# Mutating a minibinder against a Mobilicoccus anti-sigma factor antagonist

The target, a Mobilicoccus anti-sigma factor antagonist (possibly one domain of it): MTDLSVTSEDLGPFTVVQATGDIDLVSAPVLRNSLESLFRQGRIRLVLDLRGVPFVDSTGLGILVGAQRAVAPHGGEVRLVCTAERVLRVFSITGLDQVFSVHTTPAEAAASAPPPPGGRGSA

The starting minibinder: PSKSKIKKYKKFEKKLEKAMKKESLSEKEVKDIYKDAKDVFNDFFKDNPEKKEEFGFLVIDDDMDVELALMIFYNVVKAFINILKNQ

Computed backbone of the complex, before any changes:
Amino acid sequence: MTDLSVTSEDLGPFTVVQATGDIDLVSAPVLRNSLESLFRQGRIRLVLDLRGVPFVDSTGLGILVGAQRAVAPHGGEVRLVCTAERVLRVFSITGLDQVFSVHTTPAEAAASAPPPPGGRGSA
Amino acid sequence: PSKSKIKKYKKFEKKLEKAMKKESLSEKEVKDIYKDAKDVFNDFFKDNPEKKEEFGFLVIDDDMDVELALMIFYNVVKAFINILKNQ
Repeated sequence: MTDLSVTSEDLGPFTVVQATGDIDLVSAPVLRNSLESLFRQGRIRLVLDLRGVPFVDSTGLGILVGAQRAVAPHGGEVRLVCTAERVLRVFSITGLDQVFSVHTTPAEAAASAPPPPGGRGSA
Repeated sequence: PSKSKIKKYKKFEKKLEKAMKKESLSEKEVKDIYKDAKDVFNDFFKDNPEKKEEFGFLVIDDDMDVELALMIFYNVVKAFINILKNQ
């Protein structure tokens, strides 16, 4: 039995995926399956709301990176919402705060200007 | 303070830098890197057990994406070197 719950809802062009509970080896399939299901539905602009997640291990980090890799070739993206200092510390230590944009609310994440492409496609 | 530990960790850091620049790694190269990572991490936490909680997220899973694994190992070993330099 896993303590992780995952729900989703739309916010503008984004799908907000809210996770509550620890993300680790035991709970990871719950998050992975939810993200894969959304991808199969064509949902490629994601905000992962981790405010309810007090702990993420390397397995969980792999799921976040995997989701980004799945959507990026299709013009999608994954943005993070995270306020827990322990989890922000993990992102800082691992360098993942350089891979993902990290925000404090889903509204902020969904409203942020898309990062400019590396000098192309910007109008 | 251990000058030999810092040299060991810097050697691994450099190995990781080279691996991250490659287009692909062989299965043997990946296994060797994971073995070195486990050795370095075990060695660090043997002498710095109080740091285990701060790095409690660190789980080495052989099925982990290699590119992610290299990035995590690289940044973690850099953190270890910095900690040792400040002791």

All structures and binding changes described here were computed, not measured.

## Step 1: Leu68→Phe/Met71→Tyr

In the binder's fourth helix, Leu68 rested against the target's Val65, and Met71 against its Leu96 and Val99.

The mutant was a better predicted binder and became the working design. Phe68 reached the target's Leu61 and Gly62 as well as Val65. Tyr71 kept methionine's contacts and added a hydrogen bond to the target's Gly95 backbone. The rings probably covered this nonpolar surface more fully, though neither can take the credit alone.

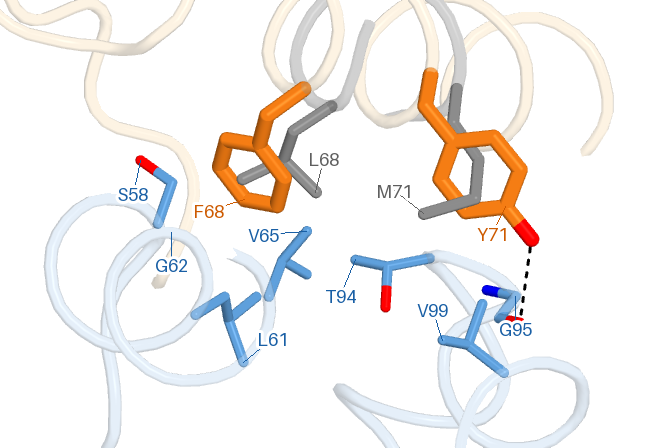
Leu68→Phe/Met71→Tyr near the target's Leu61, Gly62, Val65, Gly95 and Val99, with old side chains gray, new ones orange and target residues blue. Here and below, any dashes link polar atoms that lie close in one sampled model; the discussion ignores those that don't recur across predictions.

## Step 2: Glu53→Asp/Leu58→Gly

Glu53, in the binder's third helix, grazed the target's Arg86. Leu58, in the following loop, brushed the target's Ser58.

This version was expected to be a much weaker binder and was dropped. Asp53 still grazed Arg86, while Gly58 made no lasting contact. Next door, the binder's Phe57 lost its backbone-to-backbone hydrogen bond with Ser58 and its hold on the target's Val90 and Ile93. Glycine may have loosened the loop that positioned it.

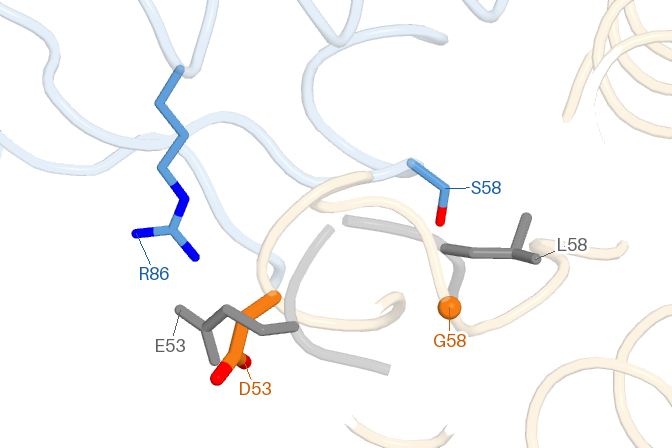
Glu53→Asp/Leu58→Gly beside the target's Ser58 and Arg86.

## Step 3: Glu53→Met/Phe55→Leu

The binder's Glu53 lay at the fringe of the target's Arg86, and its helix neighbor Phe55 leaned on the target's Ile93.

A far poorer predicted binder resulted, so the working design stood. Met53 had no steady partner, and Leu55 still met Ile93. Losing an acid near arginine or shrinking the ring could have mattered, but the contacts hardly explained so large a drop.

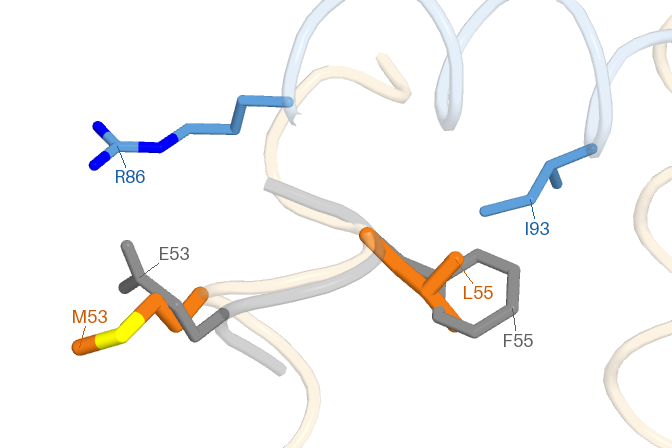
Glu53→Met/Phe55→Leu with the target's Arg86 and Ile93.

## Step 4: Leu58→Phe/Val59→Ala

In the binder's loop, Leu58 skimmed the target's Ser58. Val59 lay against the target's Asp57 and hydrogen-bonded to Ser58 through its backbone.

The pair was rejected as a much poorer predicted binder. Phe58 pressed against Ser58, and Ala59 kept the hydrogen bond but lost Asp57. Valine's branched side chain may have helped seat the loop.

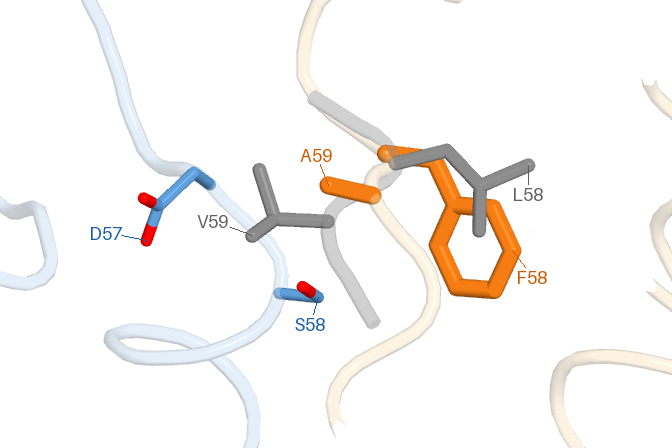
Leu58→Phe/Val59→Ala next to the target's Asp57 and Ser58.

## Step 5: Phe55→Asn/Asp61→Glu

The binder's Phe55 sat against the target's Ile93, and its loop residue Asp61 hydrogen-bonded to the target's Thr59.

The mutant was expected to be a far weaker binder and was discarded. It could not be placed reliably on the target, leaving no contacts to interpret. Swapping a hydrophobic ring for a small polar amide was the more drastic change, and a plausible cause.

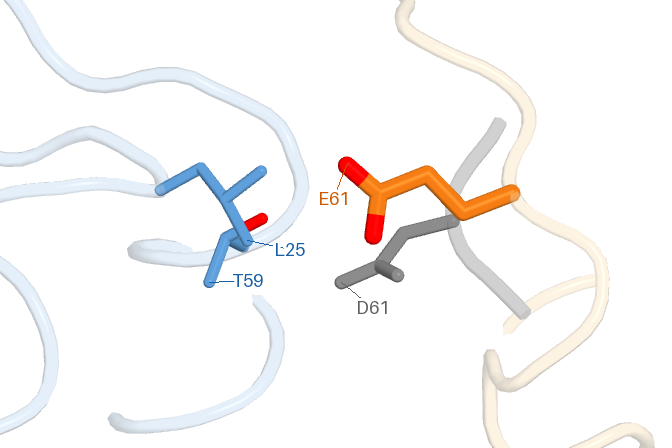
Asp61→Glu near the target's Leu25 and Thr59.

## Step 6: Glu53→Leu/Phe55→Trp

Here the binder's Glu53, just within reach of the target's Arg86, changed along with Phe55, which touched the target's Ile93.

This too was a much poorer predicted binder and was not kept. Leu53 and Trp55 had the same partners as before, so the contacts offered no explanation. Smaller, polar and larger replacements for Phe55 had all fared badly, hinting at a specific fit, though each came with another mutation.

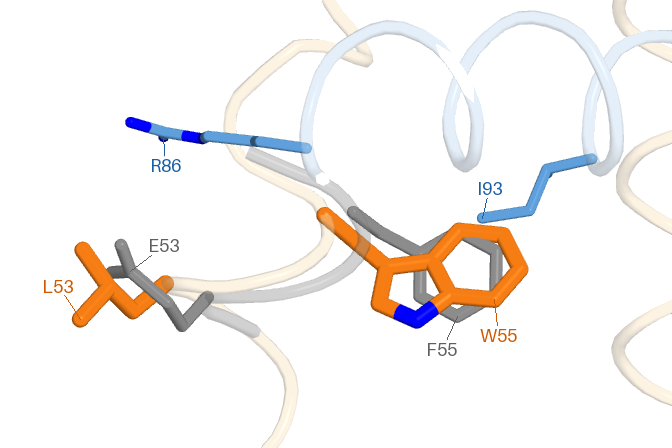
Glu53→Leu/Phe55→Trp alongside the target's Arg86 and Ile93.

## Step 7: Asp65→Trp/Glu67→Asp

The binder's loop residue Asp65 formed a salt bridge with the target's Arg69, which Glu67, in the fourth helix, only grazed.

The design was expected to be a weaker binder and was set aside. Trp65 lay against Arg69, and Asp67 took over the salt bridge. An acid at 65 probably suited the positively charged arginine better than a bulky ring did.

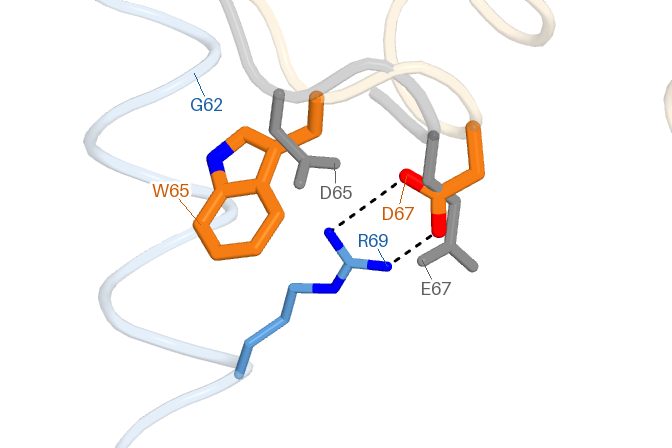
Asp65→Trp/Glu67→Asp by the target's Gly62 and Arg69.

## Step 8: Tyr71→Pro/Tyr74→Leu

The binder's Tyr71 hydrogen-bonded to the target's Gly95 backbone and covered Leu96 and Val99. Tyr74, along the same binder helix, had no consistent target contact.

Out came a far poorer predicted binder, and both tyrosines stayed. Neither new residue engaged the target. Proline gave up all of Tyr71's contacts and, lacking a backbone NH, may also have distorted the helix.

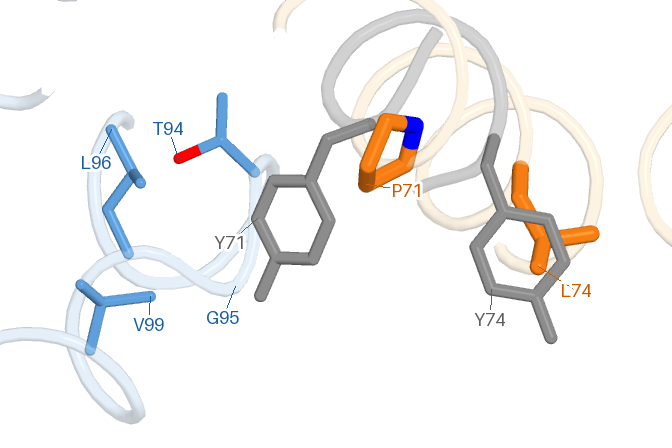
Tyr71→Pro/Tyr74→Leu with the target's Thr94, Gly95, Leu96 and Val99.

## Step 9: Phe57→Ala/Glu67→Tyr

The binder's Phe57 nestled among the target's Val90, Ile93 and Thr94, its backbone hydrogen-bonded to that of Ser58. The binder's Glu67 brushed the target's Arg69.

Expected to be a much weaker binder, this variant went no further. It had no trustworthy bound position. Removing the ring from its hydrophobic site was the likelier cause, since Glu67 had so little contact to lose.

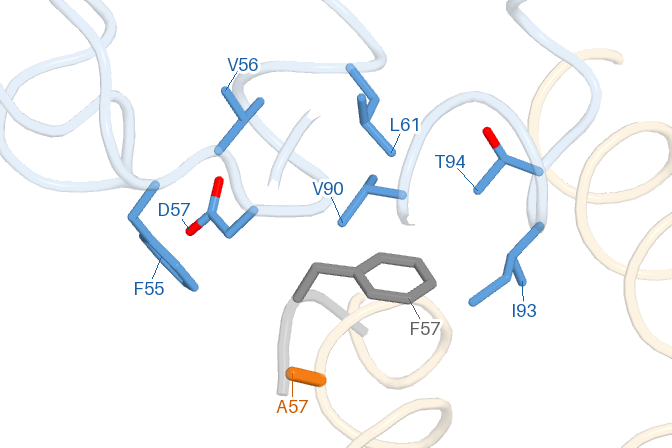
Phe57→Ala among the target's Phe55, Leu61, Val90, Ile93 and Thr94.

## Step 10: Phe68→Leu/Val76→Leu

In the binder's fourth helix, Phe68 spanned the target's Leu61, Gly62 and Val65, while Val76 just reached the target's Ile93.

The result was a much poorer predicted binder and was abandoned. Leu76 made firmer contact with Ile93. Leu68 touched the target's Val65 and Leu96 but left Leu61 and Gly62, suggesting that a flat ring better fitted the surface over glycine.

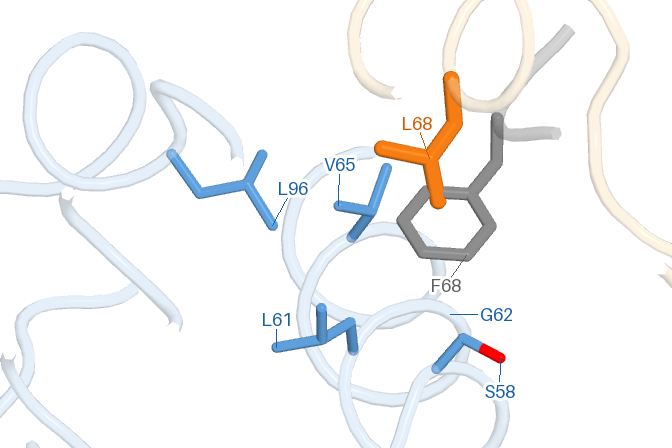
Phe68→Leu against the target's Leu61, Gly62, Val65 and Leu96.

## Step 11: Glu67→Asp/Ala79→Glu

Both binder residues made only glancing contact, Glu67 with the target's Arg69 and Ala79 with its Ile93.

The mutant was expected to be a stronger binder, and both mutations joined the working design. Asp67 remained marginal, but Glu79 lay along Ile93 and formed a salt bridge with the target's Arg89. Glutamate's length and charge probably served both neighbors, although it was not tested alone.

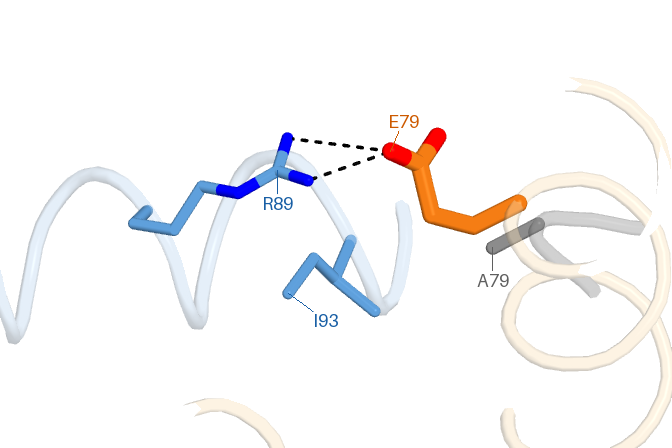
Ala79→Glu beside the target's Arg89 and Ile93.

## Step 12: Phe68→Ile/Val76→Leu

The binder's Phe68 covered the target's Leu61, Gly62 and Val65, and its Val76 skirted the target's Ile93.

This combination, a far poorer predicted binder, was dropped. Ile68 kept Gly62 and Val65 but missed Leu61, and Leu76 only brushed the target's Ile93 and Thr94. Both aliphatic replacements at 68 had lost Leu61, yet both came with Leu76, which could have shared the blame.

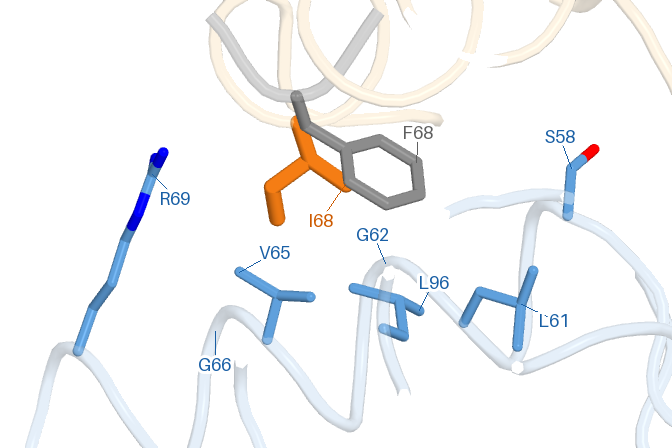
Phe68→Ile near the target's Leu61, Gly62, Val65 and Leu96.

## Step 13: Tyr71→Pro/Val76→Leu

The binder's Tyr71 held the target's Gly95, Leu96 and Val99, while Val76 lightly touched the target's Ile93.

The variant was expected to be a much weaker binder, leaving the working design unchanged. Leu76 settled against Ile93, but Pro71 lost its partners, and the binder's Glu79 let go of the target's Arg89 and Ile93. That distant loss would fit a helix disturbed by proline or crowded by leucine.

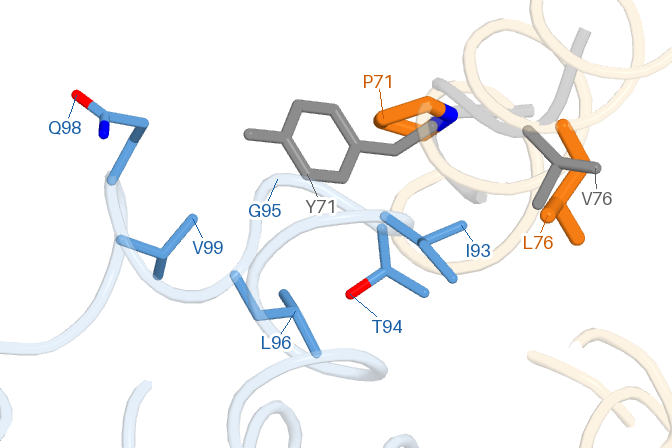
Tyr71→Pro/Val76→Leu with the target's Ile93, Gly95, Leu96 and Val99.

## Step 14: Gly56→Ala/Asp61→Tyr

In the binder's loop, Gly56 grazed the target's Phe55, and Asp61 by now had no persistent target contact.

These mutations gave a better predicted binder and were carried forward. Ala56 rested on the target's Phe55, and Tyr61 lay across its Ser58 and Thr59. The binder's Glu53 also gained a salt bridge with the target's Arg86. Alanine may have steadied the loop while tyrosine buried more surface, but their shares could not be separated.

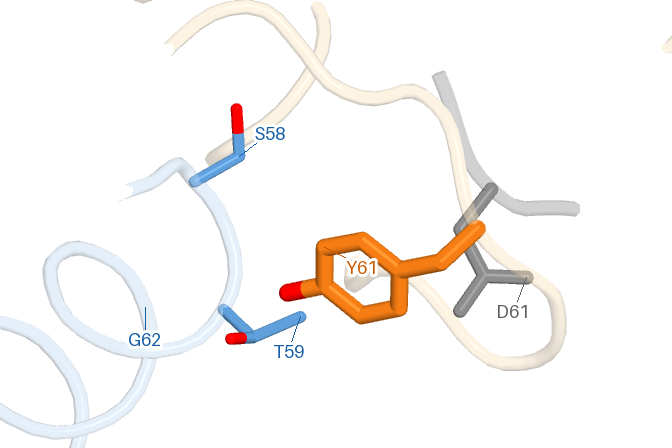
Asp61→Tyr by the target's Ser58, Thr59 and Gly62.

## Step 15: Glu54→Gln/Tyr61→Arg

Glu54, in the binder's third helix, lay against the target's Arg89 and formed a salt bridge with it. The binder's Tyr61 covered the target's Ser58 and Thr59.

The mutant was a poorer predicted binder and was not adopted. Gln54 managed only a hydrogen bond to Arg89, and Arg61 shifted to the target's Leu25. Losing either the charge pair or the ring's coverage could have accounted for it.

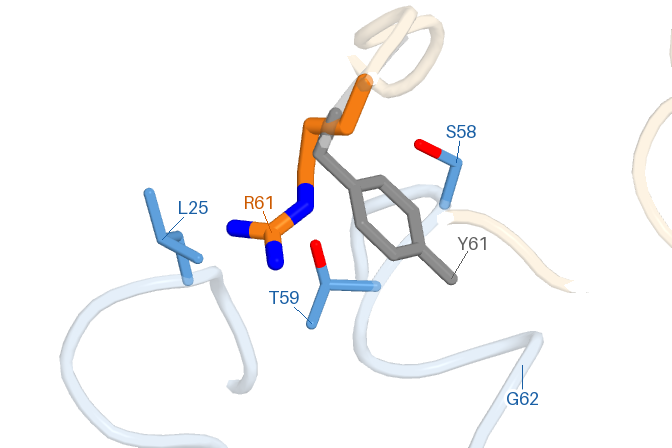
Tyr61→Arg near the target's Leu25, Ser58 and Thr59.

## Step 16: Phe57→Trp/Ile72→Ser

The binder's Phe57 touched the target's Asp57, Val90, Ile93 and Thr94, with backbone hydrogen bonding to Ser58. Ile72, in the binder's fourth helix, also leaned on Thr94.

The design was expected to be a far weaker binder and was rejected. Trp57 kept those contacts and added the target's Phe55 and Leu61, while Ser72 scarcely reached Thr94. Tryptophan may have been too bulky, or serine may have left a gap in the hydrophobic packing.

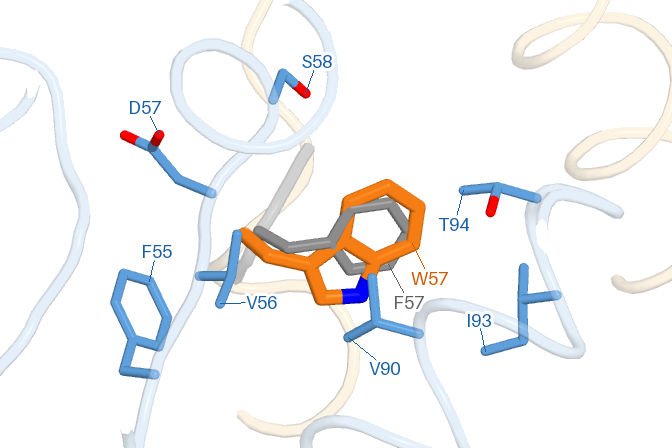
Phe57→Trp among the target's Phe55, Asp57, Val90, Ile93 and Thr94.

## Step 17: Asp67→Glu/Glu79→Thr

The binder's Asp67 brushed the target's Arg69 and Ala123. Its Glu79 paired with the target's Arg89 and lay along Ile93.

This was about an equally good predicted binder, so the working design was retained. Thr79 kept Ile93 but lost the salt bridge, while Glu67 formed one with Arg69. The two changes may have offset each other.

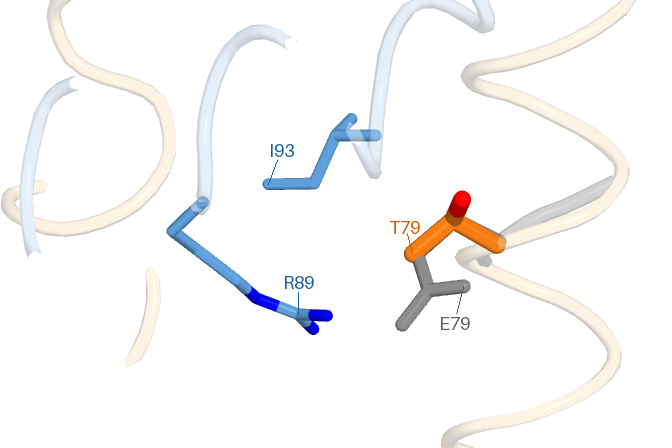
Glu79→Thr beside the target's Arg89 and Ile93.

## The final design

The best design came from step 14 and carried Gly56→Ala/Asp61→Tyr/Glu67→Asp/Leu68→Phe/Met71→Tyr/Ala79→Glu. It was expected to be a much stronger binder than the starting design, and its interface was predicted with confidence.

Its sequence: PSKSKIKKYKKFEKKLEKAMKKESLSEKEVKDIYKDAKDVFNDFFKDNPEKKEEFAFLVIYDDMDVDFALYIFYNVVKEFINILKNQ

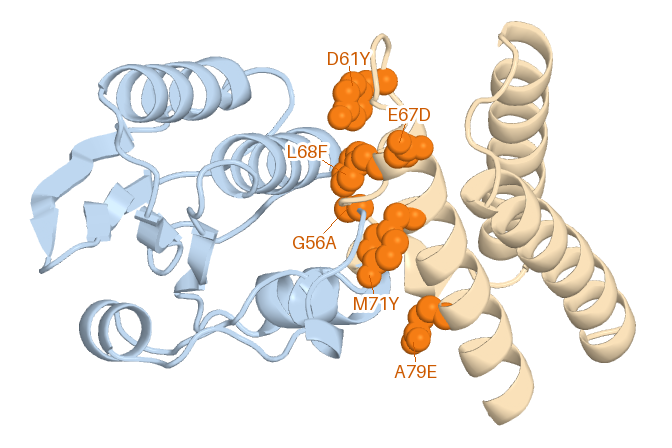
The final complex, with the target pale blue, the binder pale orange and the side chains that differ from the start as orange spheres.

## What this target wants

Although mutations always came in pairs, the predictions favored a hydrophobic center built from aromatic rings. The binder's Phe57 filled the site at the target's Val90, Ile93 and Thr94, flanked by Phe55 on Ile93 and by Ile72 and the hydrogen-bonding Asn75 on Thr94. Its Phe68 covered the target's Leu61, Gly62 and Val65, and its Tyr71 combined packing against the target's Leu96 and Val99 with a hydrogen bond to Gly95.

In the binder's loop, they favored small Ala56, hydrophobic Leu58 and Val59, and aromatic Tyr61, with the backbones of 57 and 59 hydrogen-bonded to the target's Ser58. Around the rim, acids suited the target's arginines: Glu53 for Arg86, Glu54 and Glu79 for Arg89, and Asp65 for Arg69. The acid at 79 appeared dispensable when Glu67 paired with Arg69.

The predictions disfavored designs that replaced the binder's Phe55, Phe57 or Phe68, or that carried glycine at 58, proline at 71, serine at 72 or leucine at 76. Larger side chains and extra contacts did not by themselves make a better predicted binder.